Reading a nanobody's interface with a BON domain protein

The starting design is a 124-residue nanobody that sits mainly against a glutamate-rich helix of its target, a BON domain-containing protein from an Armatimonadota bacterium. All structures and binding changes here come from a computational model, not from measurement.

Target sequence: MISDTTIARSAKSALANDPRVGAMDITVHSYRGRVQLVGEVTSLEQMEAAEEVARSVPGVVEVINNLRLVRLTSRHEVMEES

Starting nanobody: QVQLQESGGGLVQAGGSLRLSCAASGRTDGIFSMGWFRQAPGKEREFVAAVSWSGRITYYADSVKGRFTISRDNAKNTVFLQMNSLKPEDTAVYYCAGAFGSLSGGLESAVDYWGKGTQVTVSS

Here is the predicted structure of the unmutated complex.
């Protein structure tokens, strides 16, 4: 049985090691294999790669992608939310 | 703003095929997901299919898996739904959906923009 703690740790590690995602500060929560990704990314490519990577982690049954795209020009701008 | 315009709906015999298109216009650069929901008379709107930004991740409702194929052409800001082996229960208004985030959960609340809908009628 793969615990939620192990799933979250594995997902965090996998995200950190994927060159498309890079060193983005993405928070990973897991509840019964349902993984939620929270944080900010700087491109839609990063957003897609993060979901793709998380879906490949052992024990993950569903990914809820709550990442937001932000521009690096200002902390006040969030393209998806503004 | 983003506007979504569906096309390709119509009347078709059971077992037939239709291809729906949805063209997005306006400020589309932040749209991560595009997809389709449908609403039959007297029923709640339900998820049909969605596709991610590059087209690499697709999602389907169980009821359409194997019969419908979603694809996306970002050069044209257009999403397509190829509907094969159509059944009378596929009869509904089909709505194009666009979202800043993922539609992986199939939730209406995740949708940021809706099209006006196109009618698909499948006769037996």
């Amino acid at each position: 049985m793969i615990s939620d703690t192990t799933i979250a740790r594995s997902a965090k590690s996998a995200l950190a090691n994927d060159p498309r995602v890079g060193a983005m500060d993405i928070t990973v929560h897991s509840y019964r294999g349902r993984v939620q990704l929270v944080g900010e990314v700087t491109s839609l490519e990063q957003m897609e790669a993060a979901e793709e990577v998380a879906r490949s982690v052992p024990g993950v049954v569903e990914v809820i992608n709550n990442l937001r795209l932000v521009r690096l020009t200002s902390r006040h701008e969030v393209m998806e939310e503004s | 703003q983003v506007q979504l315009q569906e096309s390709g709906g119509g009347l078709v015999q059971a077992g037939g095929s239709l291809r729906l298109s949805c063209a997005a216009s306006g400020r589309t650069d932040g749209i991560f997901s595009m997809g389709w929901f449908r609403q039959a008379p007297g029923k709640e709107r339900e998820f049909v299919a969605a596709v991610s930004w590059s087209g690499r991740i697709t999602y389907y409702a169980d009821s359409v898996k194997g019969r419908f194929t979603i694809s996306r052409d970002n050069a044209k800001n257009t999403v397509f739904l190829q509907m094969n082996s159509l059944k009378p229960e596929d009869t509904a208004v089909y709505y194009c959906a666009g979202a800043f985030g993922s539609l992986s959960g199939g939730l209406e609340s995740a949708v940021d923009y809706w099209g006006k809908g196109t009618q698909v009628t499948v006769s037996s």

Residues are numbered sequentially along each chain, not by an antibody scheme. The binder's CDR2 loop makes most of the contacts: Ser52 and Ser54 hydrogen-bond to target Glu48, Trp53 rests on target Leu44 and Glu45, and Arg56 forms salt bridges with target Glu48 and Glu52. Binder Ile57 lies along the helix, and Tyr59 hydrogen-bonds to target Glu51. In CDR1, Phe32 covers target Leu44, Met47 and Glu48, while in CDR3, Ser102 touches target Asn65 on a strand. This is the first working design, and each mutant is compared with the working design of the moment.

Problem. Comment on whether changing binder Ile31 to Lys favours or disfavours predicted binding.

Solution. It strongly disfavours predicted binding. Ile31, in CDR1, only grazes target Leu44, yet the mutant cannot be placed reliably on the target. So slight a contact does not explain the loss.

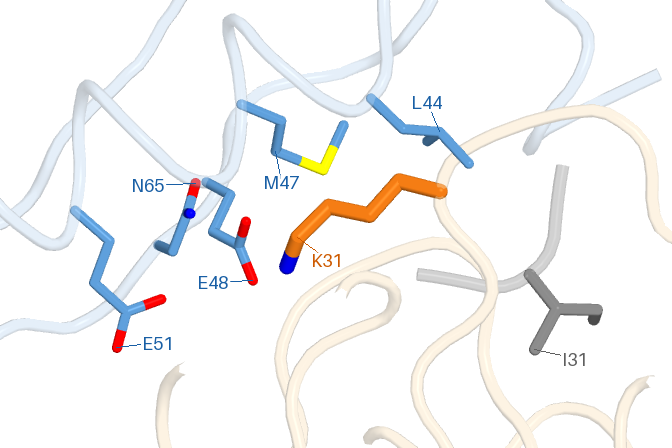
Ile31 to Lys, overlaid on the earlier pose near target Leu44, Met47 and Glu48, with the old side chain gray, the new one orange and target residues blue. Dashes in these pictures mark polar contacts in a single prediction; only those that persist from model to model count as bonds in the text.

Problem. Is binder Ser52 to Tyr predicted to be deleterious to binding?

Solution. No, it looks neutral, and Ser stays. Tyr gives up the hydrogen bond to target Glu48 but lies against Glu48 and Glu51 and bonds to the latter. Elsewhere, binder Tyr59 gains a bond to target Arg55, while binder Ile57 and Ser102 lose some packing. The gains and losses may cancel.

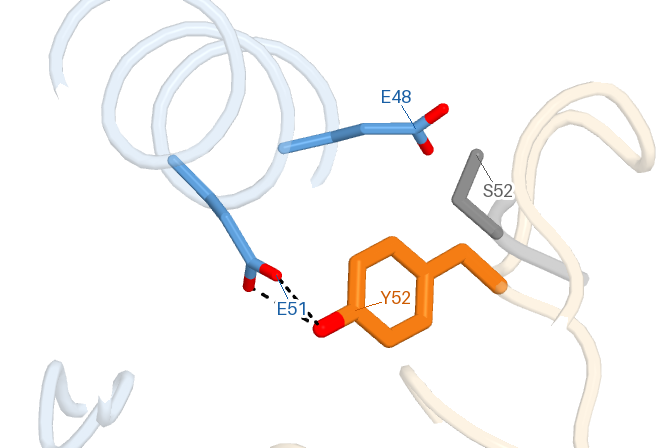
Ser52 to Tyr, beside target Glu48 and Glu51.

Problem. Up, down, or flat: modelled binding after binder Gly55 to Ser?

Solution. Flat, so Gly remains. Either residue at this CDR2 position only brushes target Glu48. Neighbouring binder Arg56 adds packing and a backbone hydrogen bond to that glutamate, without evident benefit.

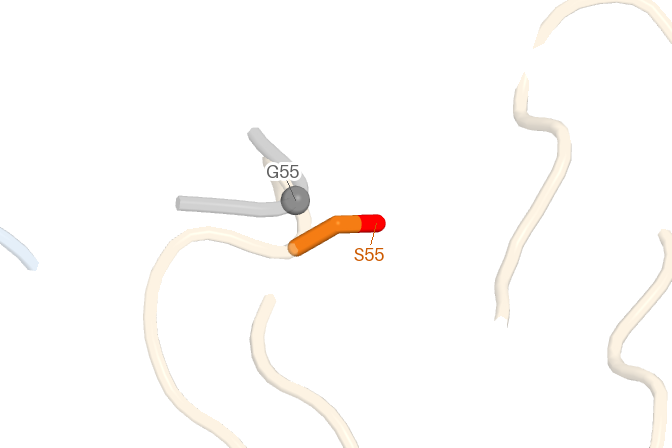
Gly55 to Ser, with no target residue close enough to draw.

Problem. Evaluate binder Phe32 to Leu with Ser54 to Arg: better, worse, or equivalent?

Solution. A worse binder, by prediction, with no dependable pose. Leu may cover target Leu44 and Met47 less fully than a ring, and Arg may be too long to reproduce serine's close hydrogen bonding to target Glu48. Either change could be responsible.

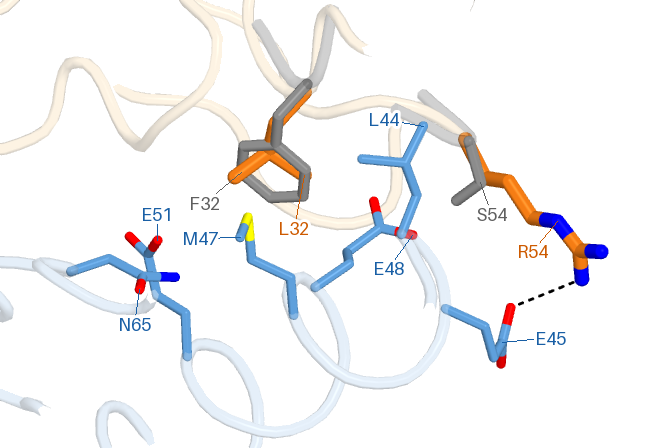
Phe32 to Leu and Ser54 to Arg, near target Leu44, Met47 and Glu48.

Problem. State whether binder Ser52 to Gly is favourable or unfavourable for computed binding.

Solution. Unfavourable. Gly removes the hydroxyl that bonds to target Glu48, and the mutant's placement becomes uncertain. Since Tyr is tolerated here, the position seems to need a side chain that can engage a nearby glutamate, whether small or large.

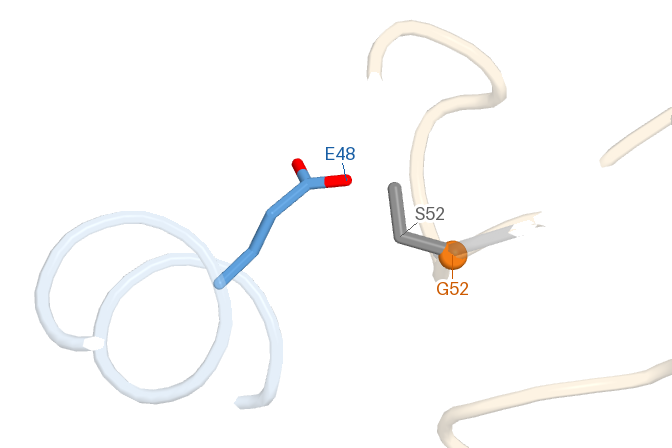
Ser52 to Gly, beside target Glu48.

Problem. Does binder Ile57 to Leu favour or disfavour predicted binding?

Solution. It does neither, and Ile is retained. Both isomers lie against target Glu48, Glu51 and Glu52. Glutamate has a hydrocarbon stem beneath its charged tip, and either side chain can presumably cover those stems.

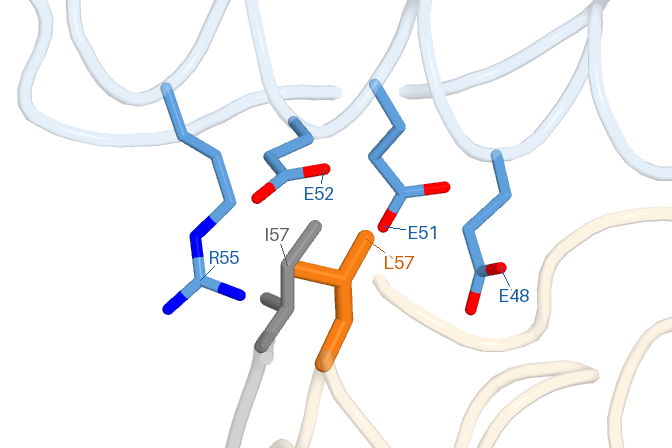
Ile57 to Leu, among target Glu48, Glu51, Glu52 and Arg55.

Problem. Is binder Trp53 to Arg deleterious to modelled binding?

Solution. Yes, severely. Trp spreads across target Leu44 and Glu45, whereas the Arg mutant finds no convincing placement. A positive charge might seem suited to an acidic helix, but an aromatic face against the leucine appears to matter more here.

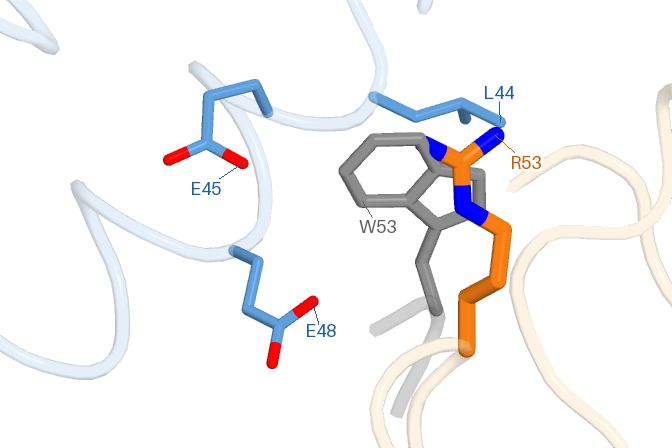
Trp53 to Arg, near target Leu44, Glu45 and Glu48.

Problem. Does predicted binding go up, go down, or stay flat after binder Phe32 to Tyr?

Solution. Up, and this mutant becomes the working design. The ring still covers target Leu44, Met47 and Glu48, and the residue now hydrogen-bonds to target Glu51. The added hydroxyl probably helps by supplying a polar partner at no cost in packing.

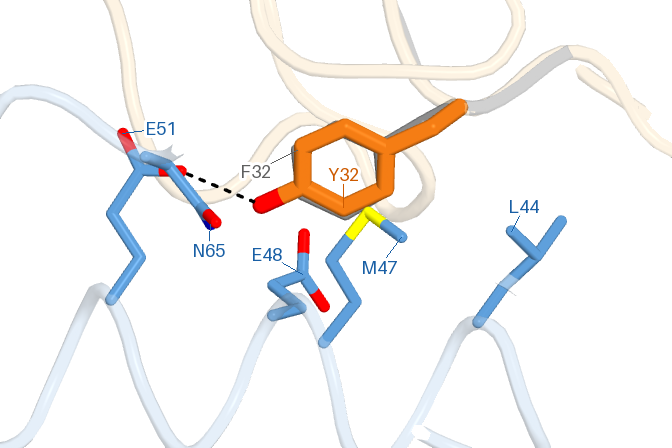
Phe32 to Tyr, with target Leu44, Met47, Glu48 and Glu51.

Problem. Evaluate binder Ile57 to Tyr with Ser104 to Arg: better, worse, or equivalent?

Solution. A far worse predicted binder. In the working design, Ile57 fits against target Glu48, Glu51, Glu52 and Arg55, and Ser104 in CDR3 bonds to the backbone of target Val63. The mutant has no trustworthy pose. Both replacements are larger and may crowd the interface, but their effects cannot be separated.

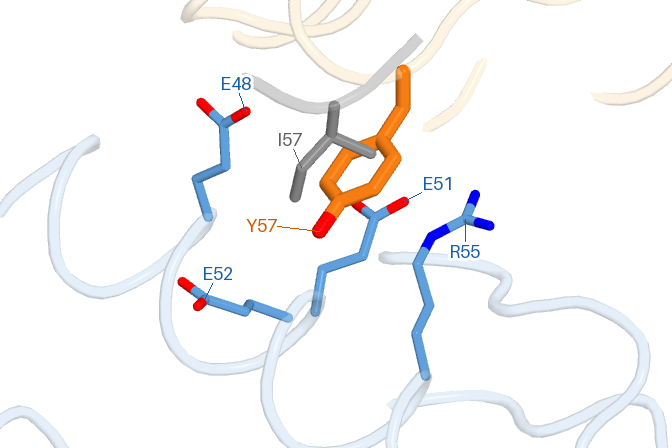
Ile57 to Tyr, among target Glu48, Glu51, Glu52 and Arg55.

Problem. State whether binder Ser102 to Asn is favourable or unfavourable for predicted binding.

Solution. Highly favourable, and Asn102 joins Tyr32 in the working design. Ser merely rests against target Asn65. Asn hydrogen-bonds to target Glu51 and the backbone of Val63 and Asn65, and nestles against Glu51, Ile64 and Asn65. Its own backbone also pairs with that of Asn65. An amide can both donate and accept hydrogen bonds, which likely lets it link the target's helix and strand.

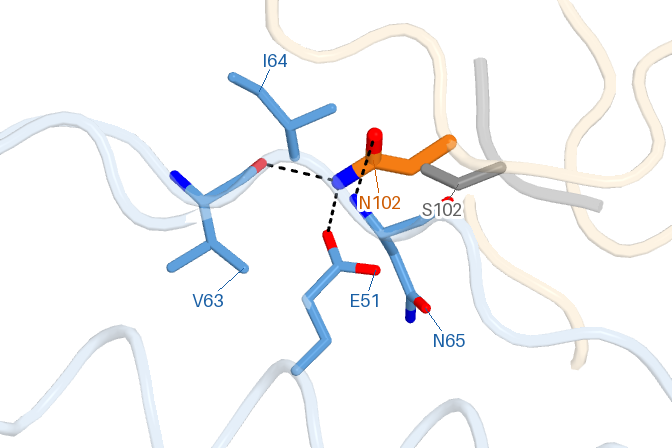
Ser102 to Asn, with target Glu51, Val63, Ile64 and Asn65.

Problem. Comment on whether binder Tyr59 to Trp with Phe100 to Glu favours or disfavours binding.

Solution. The pair strongly disfavours computed binding. Trp59 loses the hydrogen bond to target Glu51 and hardly reaches the helix. In CDR3, Phe100 leans on target Arg68, while its replacement only skims target Met47. Binder Asn102 also loses some strand contacts, so the damage may extend beyond the changed positions.

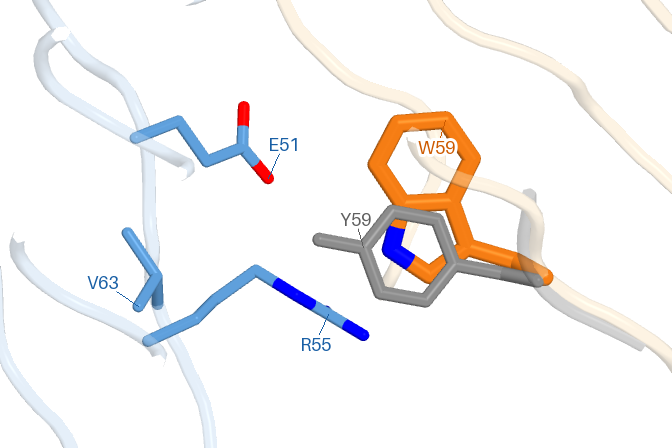
Tyr59 to Trp, near target Glu51, Arg55 and Val63.

Problem. Is binder Phe100 to Glu with Asn102 to Ala deleterious to predicted binding?

Solution. Yes, very. Glu100 again fails to take over the contact with target Arg68, despite their opposite charges. Ala102 still touches target Asn65 but loses the hydrogen-bond network, a plausible part of the cost. A new bond from binder Ser104 to the backbone of target Asn65 does not rescue the pair.

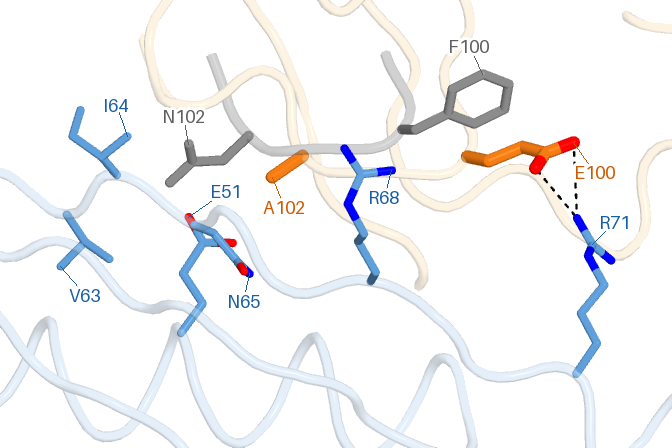
Asn102 to Ala and Phe100 to Glu, with target Glu51, Val63, Asn65 and Arg68.

Problem. Up, down, or flat: modelled binding after binder Asp29 to Ile with Tyr32 to Phe?

Solution. Far down, with no reliable pose. Returning to Phe removes the hydroxyl that bonds to target Glu51, undoing an earlier gain. Asp29 in CDR1 makes only glancing contact with target Arg71, though losing a negative charge there may add to the cost.

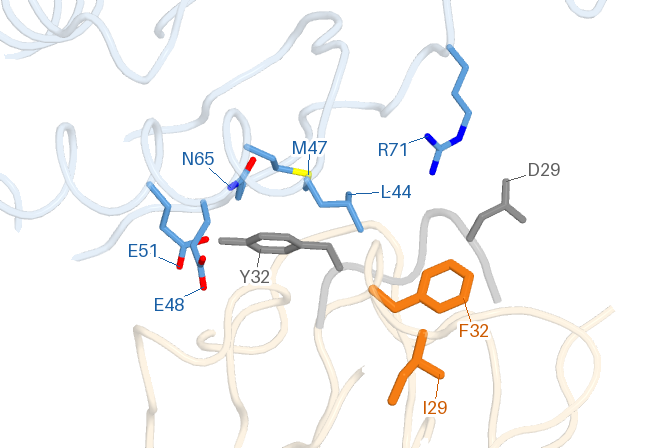
Tyr32 to Phe and Asp29 to Ile, overlaid on the earlier pose near target Leu44, Glu51 and Arg71.

Problem. Evaluate binder Trp53 to Tyr with Leu107 to Arg: better, worse, or equivalent?

Solution. A better predicted binder, and both changes enter the working design. Tyr53 preserves the aromatic contact with target Leu44 and Glu45. In CDR3, Leu107 has no consistent partner, whereas Arg forms a salt bridge with target Glu62, despite the like charge of target Arg34 nearby. That bridge is a plausible source of the gain, but neither change is tested alone.

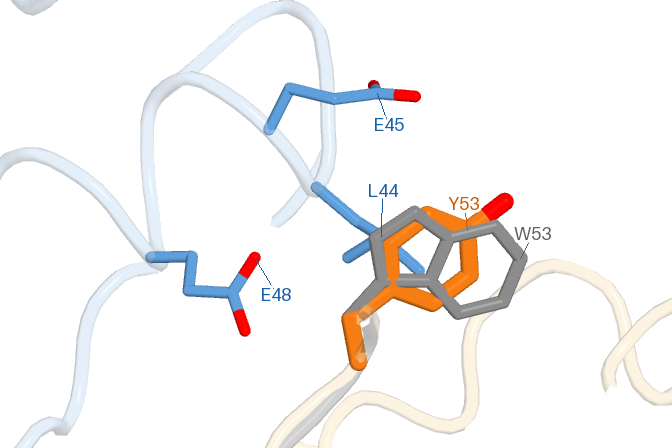
Trp53 to Tyr, near target Leu44, Glu45 and Glu48.

Problem. State whether binder Tyr53 to Arg with Arg107 to Glu is favourable or unfavourable for computed binding.

Solution. Strongly unfavourable. Arg53 still meets target Leu44 but no longer Glu45. Glu107 loses the salt bridge to target Glu62, whose charge it now shares, and binder Ser104 loses its hydrogen bond to the same residue. Arg53 is already harmful alone in the starting design, so the charge reversal's share is uncertain.

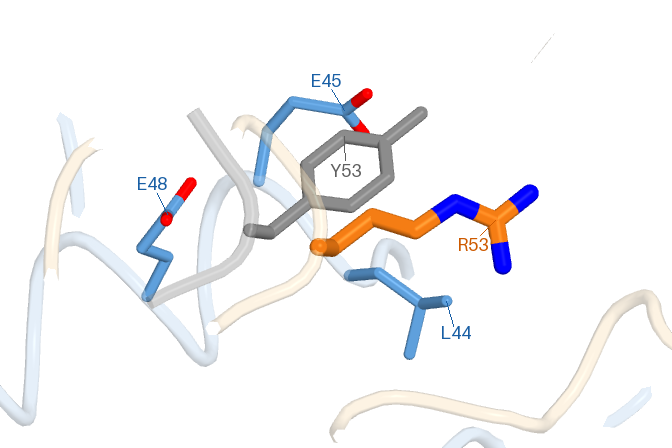
Tyr53 to Arg, near target Leu44, Glu45 and Glu48.

Problem. Does binder Ile57 to Ser with Asn102 to Ser favour or disfavour binding?

Solution. It heavily disfavours predicted binding. Ser57 scarcely reaches the helix surface that Ile covers. Ser102 keeps its packing and backbone pairing with target Asn65 but loses the other bonds to Glu51, Val63 and Asn65. Serine may simply be too short at both sites, though only position 102 has been compared alone.

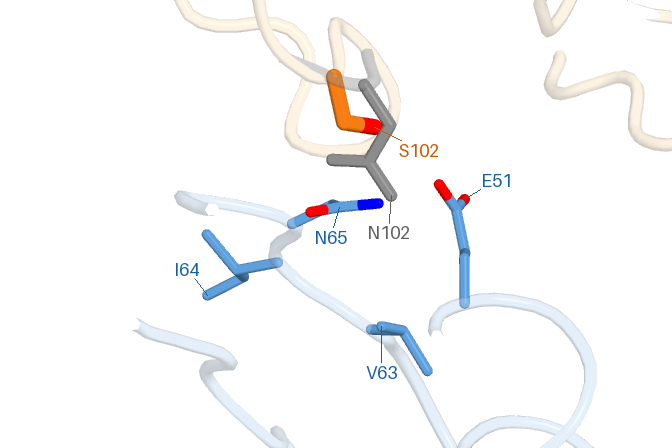
Asn102 to Ser, with target Glu51, Val63, Ile64 and Asn65.

Problem. Is binder Tyr59 to Asn with Ser104 to Phe deleterious to modelled binding?

Solution. Yes, greatly. Tyr59 bonds to target Glu51 and Arg55, while the shorter Asn makes no lasting contact. Phe104 trades serine's bonds to target Glu62 and the Val63 backbone for packing against Glu51. Binder Asn102 also loses part of its hold on the strand, perhaps because the bulky ring displaces CDR3.

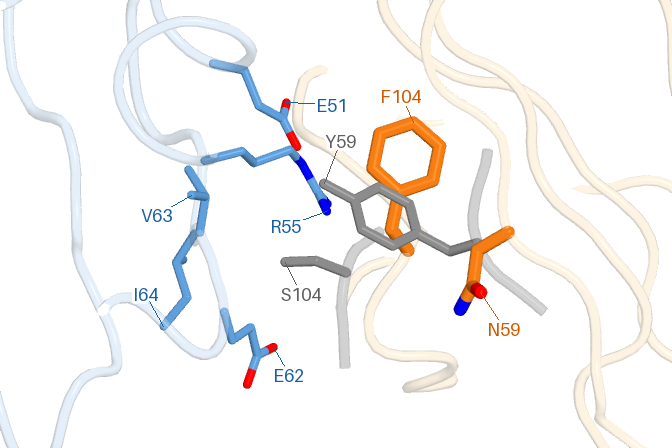
Ser104 to Phe and Tyr59 to Asn, with target Glu51, Arg55, Glu62 and Val63.

Problem. Up, down, or flat: predicted binding after binder Ala110 to Asp?

Solution. Flat, so Ala stays. Neither residue at this CDR3 position keeps in contact with the target, which probably explains why a new charge is tolerated. Added packing between binder Ser104 and target Glu62 makes no clear difference.

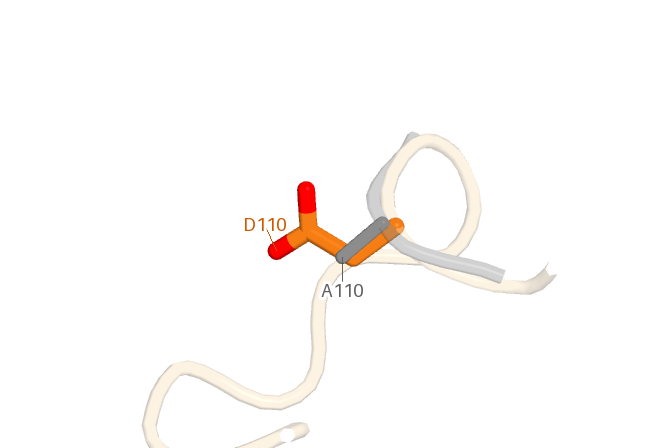
Ala110 to Asp, with no target residue close enough to draw.

The best design overall carries Phe32 to Tyr, Trp53 to Tyr, Ser102 to Asn and Leu107 to Arg. It is predicted to bind far better than the start, and its interface is modelled with confidence.

Final nanobody: QVQLQESGGGLVQAGGSLRLSCAASGRTDGIYSMGWFRQAPGKEREFVAAVSYSGRITYYADSVKGRFTISRDNAKNTVFLQMNSLKPEDTAVYYCAGAFGNLSGGRESAVDYWGKGTQVTVSS

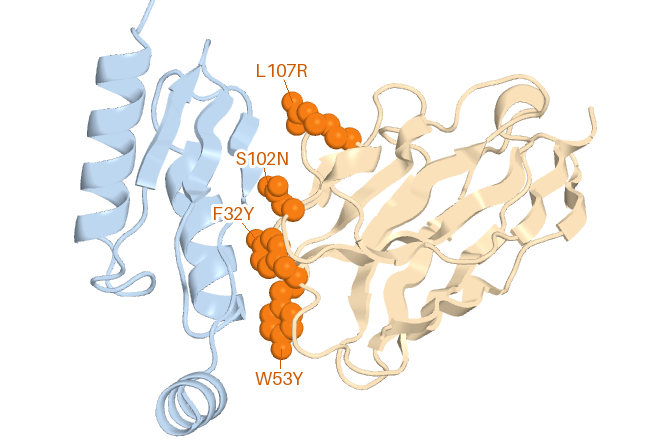
The whole final complex, with the target pale blue, the binder pale orange and side chains that differ from the start as orange spheres.

The predictions favour a binder that holds the target's helix and strand together. The clearest preferences are binder Tyr32, which combines ring packing with a bond to target Glu51, and binder Asn102, which links that glutamate to the strand backbone. Along the helix, the favoured binder has an aromatic ring at 53, Ile or Leu at 57, hydroxyl groups at 52, 54 and 59, and Arg56 facing the glutamates. In CDR3 it keeps Phe100 and a small polar Ser104, and places Arg107 by target Glu62, although the evidence for these comes only from paired changes.

The predictions argue against Lys at binder position 31, Gly at 52 and Arg at 53, and against combinations that strip hydrogen bonds or greatly alter side-chain size at 57, 59, 102 or 104. Acidic as this surface is, positive charge appears useful where it adds a salt bridge without displacing good packing or hydrogen bonds.